# Fitting a minibinder to the surface of CbpM

The binder covers a largely helical patch of CbpM, a bacterial chaperone modulatory protein. Aromatic rings and prolines share this surface with amide and charged side chains. An 89-residue minibinder meets them with its first and third helices.

Target sequence: MLSDIHTANYHLSFEELCLSANVSQKTMFELVQNDIAIPVAGAQPPQWLFHVTCVTKVKKAARLNRDLDIGWADLYLVLNLLDEIEQLKNENDQLKQQLGRLL

Starting binder: SSLLELVEDMKKEAAKQVEKLVDRAKSQPSPEAGELAEALLSEFNQKMEEIEEEIDEDDEEKLWEVLAKIIELGQEMRARLRAILAAHQ

The predicted pose of the binder on its target:
């Protein structure tokens, strides 16, 4: 559990992120190199820190790479498009709620 | 060392990804996109050669620094290549 959350900053080291997302160090370097996992601190990999929200994104990226054979370079675009679709769906739902009394 | 092997693997992957975007730019109807991308590929190769000269397999801290530089170079080149693709589609 996260009952032992250190430093309300909600950060993970490089190794902690690999373990939490169940990905290899090589895969994690690919994800960083491709701007999918973005360190919030640290000049060099041993000092990198990541926000805990990266765990979900890394898991999703790894799954897409493995299951759909989407290359790392293409994965950045795919993930951004999926995020945009979700954002547009949320905006659409909000607009529908605002217009719910048009009838 | 395993770190040296990782540096070599990340070099190869960075090059593969840059070349893929260059090929994509060369397939655009505009010949300008391909010409700009080839110039970036040349710049990438030159900068990567400079980084390779810094490799010291006996200096672990230097190898970490080299790895960070490889990642940053790949990120920079991909961002510039994506801007070319966006401008010429």

Nothing here is measured in a lab: the structures are predicted, and each effect is judged from the modelled interface. Each variant is built on, and compared with, the reference, meaning the best design so far. Substitutions are always in the binder.

1. Here's my read on Q17F: probably a loss in predicted affinity. On helix 1, Q17 hydrogen-bonds to target N34 and rests against target A73. Phenylalanine replaces its amide with a bulky ring that cannot make that bond, a plausible mismatch, though the variant has no reliable bound model to inspect.

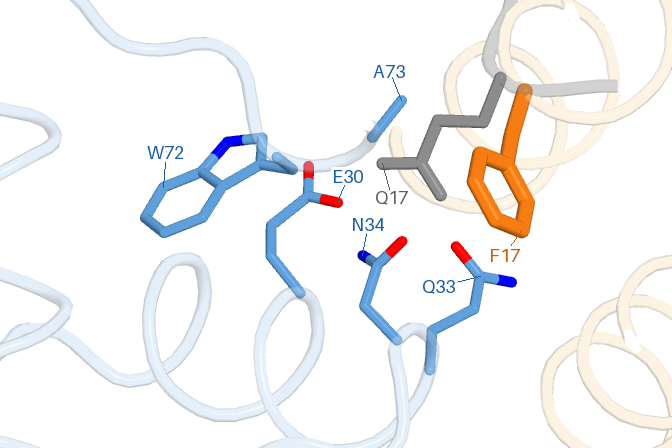
Q17F near target Q33, N34 and A73, with the old side chain in gray, the new one in orange and target residues in blue. These views use one predicted model apiece and draw its polar contacts as dashes; the text follows the consensus of the predictions, so the two can differ.

2. Summary for W64I: a predicted setback. On helix 3, W64 lies against target F29, P45 and P46. Aromatic and proline rings are good partners for tryptophan's broad face. Isoleucine is also hydrophobic but probably cannot span them, and the binder's placement becomes uncertain.

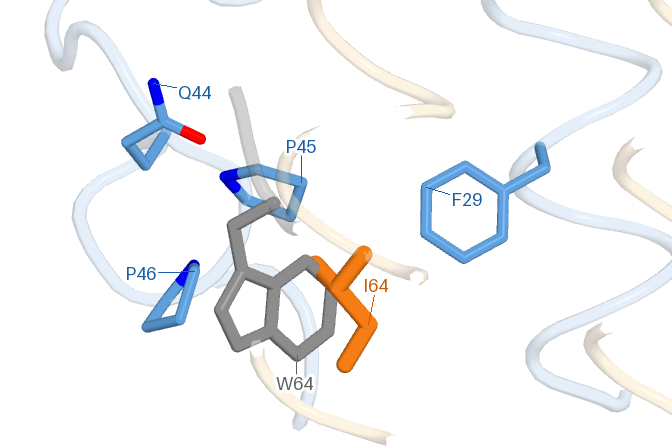
W64I beside target F29, Q44, P45 and P46.

3. The R24I/E65R variant's modelled engagement with the target likely remains steady. Neither arginine nor isoleucine at binder position 24 makes a consistent contact here. At position 65, arginine leans on target Q44, which glutamate only grazes. The added contact brings no evident benefit, and the starting design remains the reference.

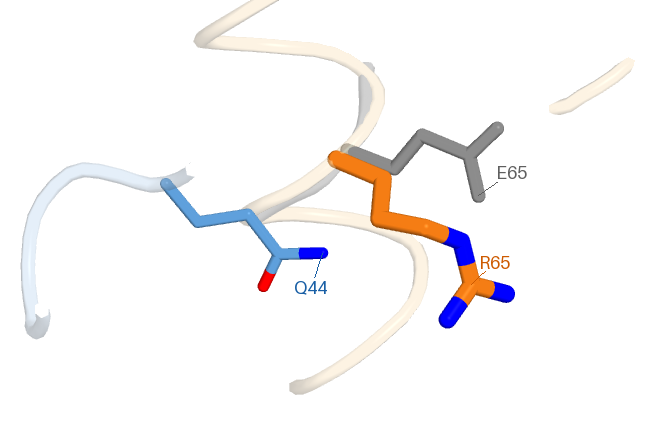
E65R beside target Q44.

4. In silico, the W64T variant's affinity declines relative to the reference. Small, polar threonine replaces the ring that covers target F29, P45 and P46, and no dependable binding arrangement emerges. Since isoleucine also falls short, the position seems to need size or a flat face as well as hydrophobicity.

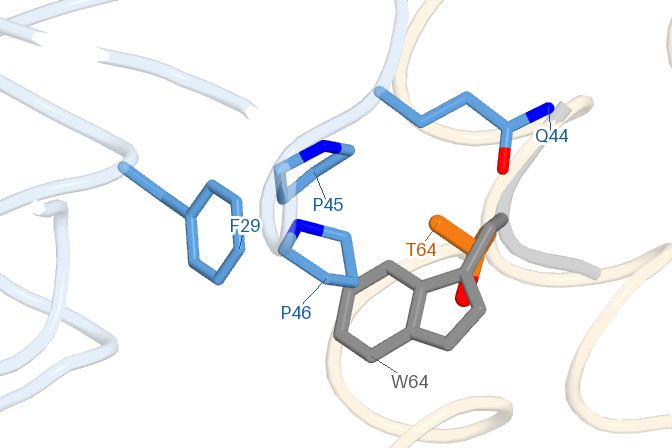
W64T beside target F29, Q44, P45 and P46.

5. For Q17N/R78K, predicted binding improves relative to the reference. The shorter N17 stays against target A73 but loses the hydrogen bond to target N34. On helix 3, R78 bonds to the backbone of target Q33 and forms a salt bridge with target D35, whereas K78 simply rests on target Q33 and N34. Binder I71 also gains contact with target F29. Better packing may outweigh the lost bonds, but neither substitution can be credited alone. Both carry forward.

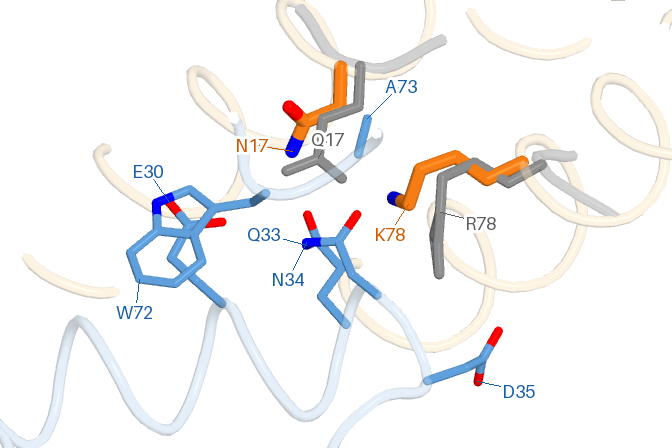
Q17N/R78K near target Q33, N34, D35 and A73.

6. As a result of R24N/A68H, predicted affinity decreases sharply. In the current reference, R24 forms a salt bridge with target D74, which neutral asparagine cannot preserve. Binder A68 skims target A43 and P45, where histidine may be too bulky. Either substitution could be responsible, and the modelled complex is too uncertain to say more.

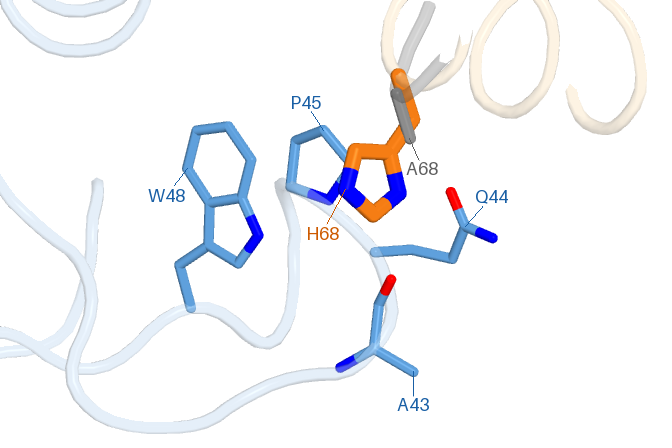
A68H near target A43, Q44, P45 and W48.

7. My read on I71A/G74A: probably a large loss in computed affinity. I71 nestles against target F29, Q33 and W48, and alanine removes most of that nonpolar side chain. G74A adds a methyl group where the binder brushes target Q33. Lost packing, crowding or both could explain why the binder no longer settles convincingly.

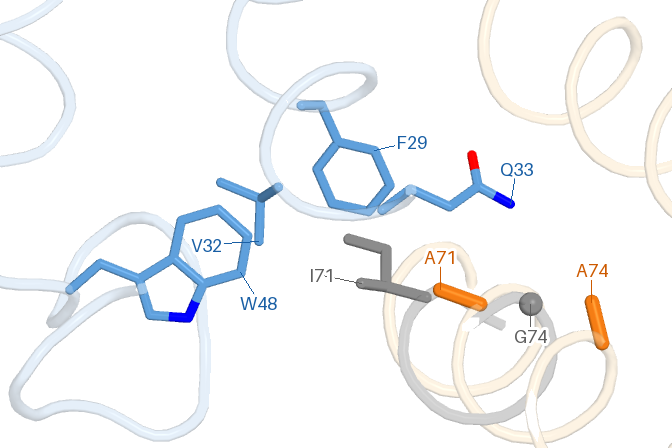
I71A/G74A near target F29, V32, Q33 and W48.

8. Summary for K78M: a large predicted improvement. Methionine lies against target A73, whereas lysine contacts target Q33 and N34. Elsewhere, binder N17 gains hydrogen bonds to target E30 and Q33, binder A68 meets target Q44, and binder M10 leaves target Q33. This lone substitution earns the credit, perhaps because a flexible, uncharged chain suits alanine's methyl group and costs less to remove from water. The variant becomes the reference.

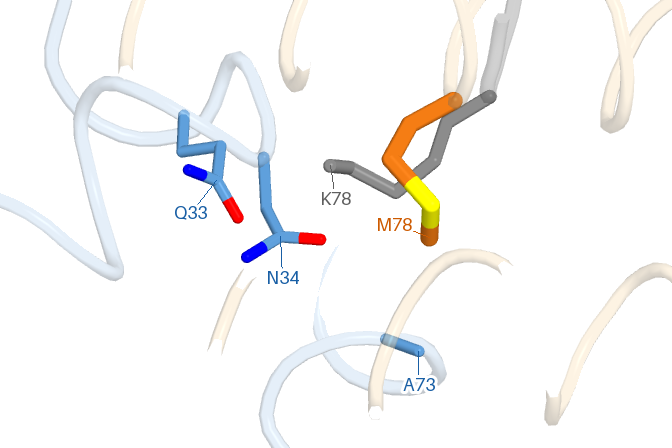
K78M near target Q33, N34 and A73.

9. The D9L/E13L variant's predicted engagement likely fades a great deal. Both leucines touch target K26, and L13 also touches target E30, but D9's salt bridge to K26 is gone. Binder M10, N17 and I71 lose some packing too. Removing E13's negative charge from beside target E30 might be expected to help, so the lost salt bridge is a reasonable suspect, though the pair leaves this open.

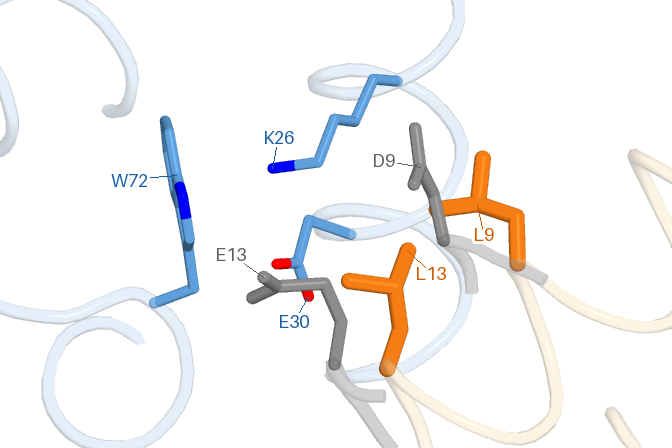
D9L/E13L near target K26, E30 and W72.

10. In silico, the I71V/G74Y variant's affinity falls far below that of the reference. Valine shortens a side chain that now reaches target F29, V32, Q33 and W48, while tyrosine puts a large ring where glycine grazes target Q33. The binder cannot be placed with confidence. As in variant 7, shrinking position 71 and enlarging position 74 cannot be told apart as causes.

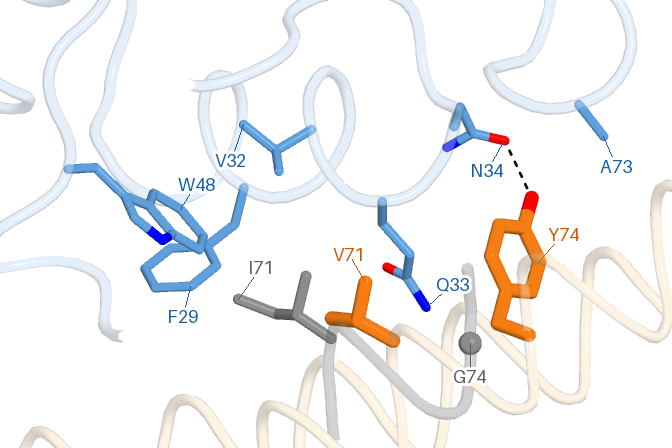
I71V/G74Y near target F29, V32, Q33 and W48.

11. For M10Q/E13S, modelled binding improves relative to the reference. Q10 trades methionine's packing against target F29 and E30 for a hydrogen bond to target Q33, while binder N17 gives up its own bond to Q33. S13 hydrogen-bonds to target E30, replacing a glutamate that sits close to that like charge. Both substitutions plausibly suit this polar stretch, and they enter the reference together.

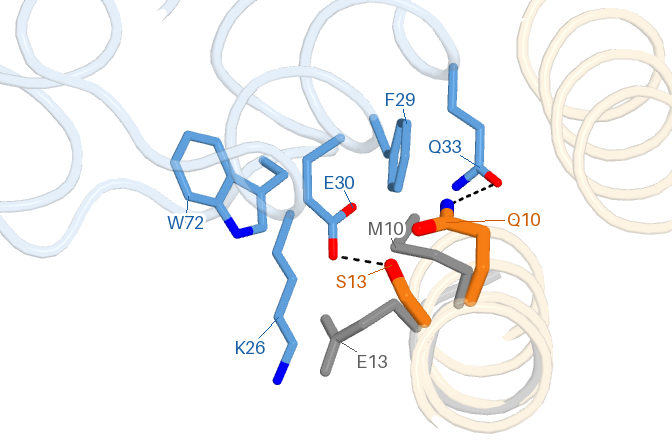
M10Q/E13S near target K26, F29, E30 and Q33.

12. With E65L/I71L, expected affinity decreases. Binder position 65 only brushes target Q44 with either side chain. L71 keeps target F29, Q33 and W48 but misses V32, and binder L6 and N17 lose contact with target K26 and A73, respectively. Leucine and isoleucine are the same size, so branching may matter, although E65L could contribute.

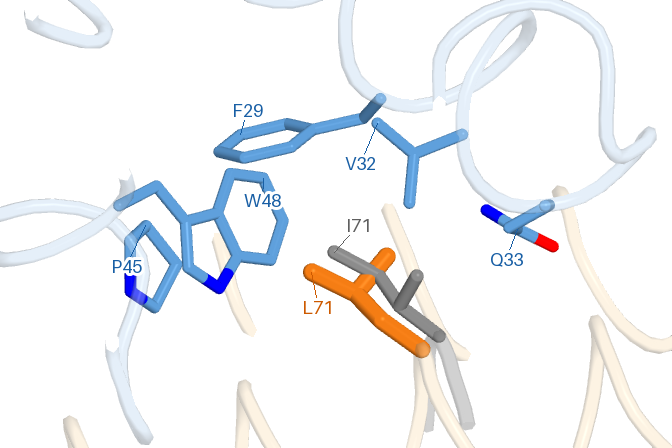
I71L near target F29, V32, Q33 and W48.

13. Here's my read on D9E/M78K: probably a loss in modelled affinity. E9 keeps the negative charge but loses the salt bridge to target K26. K78 leaves target A73 and hydrogen-bonds to target Q33 and N34, while binder N17 loses its bond to target E30. The result agrees with variant 8's preference for methionine, and shows that new hydrogen bonds need not mean a better design.

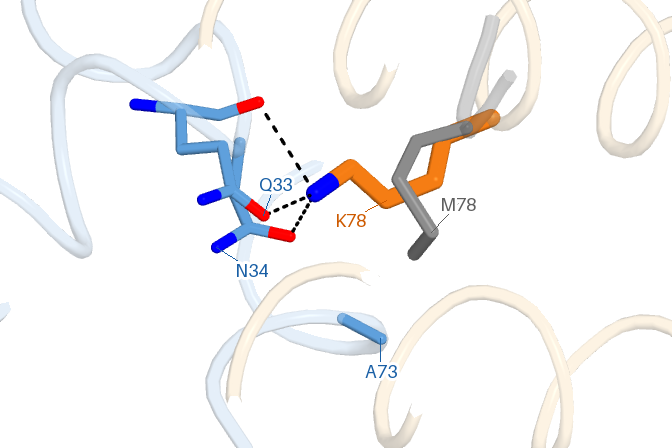
M78K near target Q33, N34 and A73.

14. Summary for Q10L/E65Y: a computed setback. L10 gains packing against target F29 but gives up the hydrogen bond to target Q33. Y65, like glutamate, hardly reaches target Q44. The salt bridge from binder D9 to target K26 also disappears, as does the contact between binder I71 and target V32, suggesting a shift in how the helices sit.

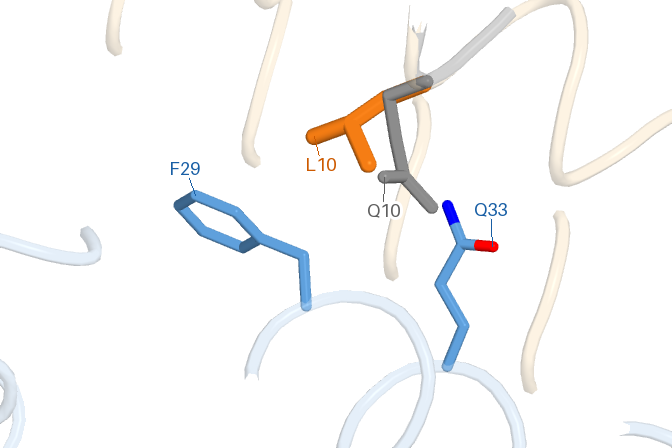
Q10L beside target F29 and Q33.

15. The Q10I/R24Y variant's predicted engagement likely fades. I10 rests on target F29 and bonds to target Q33 only through its own backbone. Y24 makes no lasting contact, forfeiting the salt bridge to target D74. Binder D9 again loses its salt bridge to target K26, so several lost interactions may share the blame.

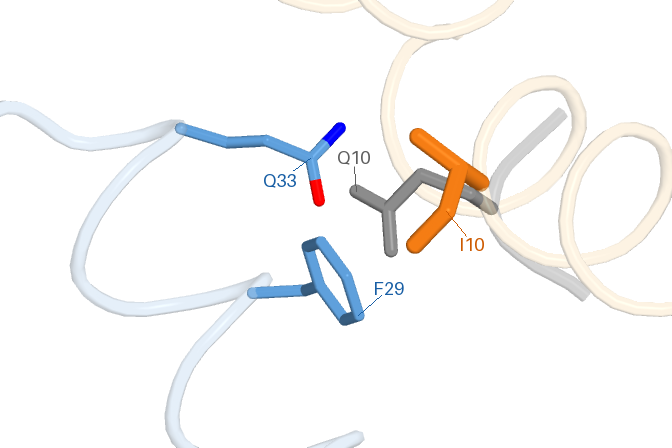
Q10I beside target F29 and Q33.

16. In silico, the D23S/M78L variant's affinity is on par with the reference. Binder position 23 has no consistent target contact before or after. L78 lies against target Q33 instead of A73, suggesting that nonpolar character here matters more than the particular partner. Neither substitution is kept.

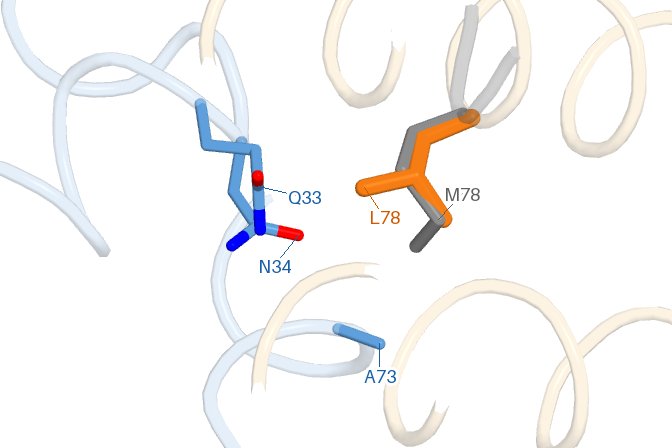
M78L near target Q33, N34 and A73.

The best design is variant 11, which differs from the start by M10Q/E13S/Q17N/R78M. It is predicted to bind far better than the starting binder, and its interface is modelled with confidence.

Final binder: SSLLELVEDQKKSAAKNVEKLVDRAKSQPSPEAGELAEALLSEFNQKMEEIEEEIDEDDEEKLWEVLAKIIELGQEMMARLRAILAAHQ

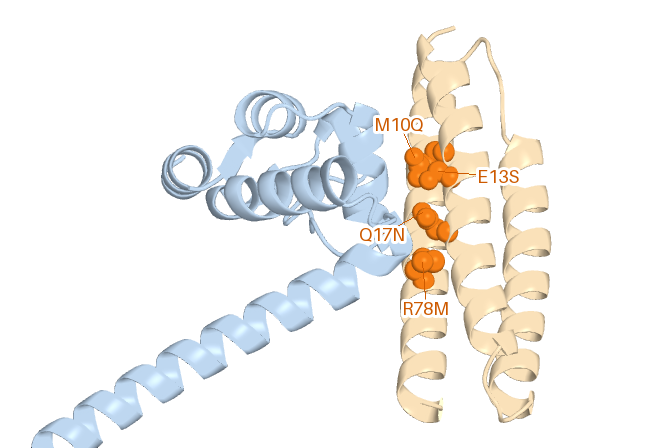
The final complex, with the target in pale blue, the binder in pale orange and side chains that differ from the start as orange spheres.

Against CbpM, the predictions favor well-fitted nonpolar side chains on binder helix 3: broad W64 over target P45 and P46, branched I71 against target F29, V32, Q33 and W48, and methionine or leucine at position 78. Binder Q75 and R82 add polar bonds to target D35, though neither is varied here.

On helix 1, they favor matched polar groups. Neutral Q10 hydrogen-bonds to target Q33, and S13 and N17 to target E30. Flanking them, binder D9 pairs with target K26, and binder K20 and R24 with target D74.

The clearest things to avoid are a smaller replacement for W64, phenylalanine at position 17 and a return to lysine at 78. Paired substitutions argue, less directly, against reshaping I71, enlarging A68 or G74, placing an acid opposite target E30, or trading helix 1's polar bonds for hydrophobic contact.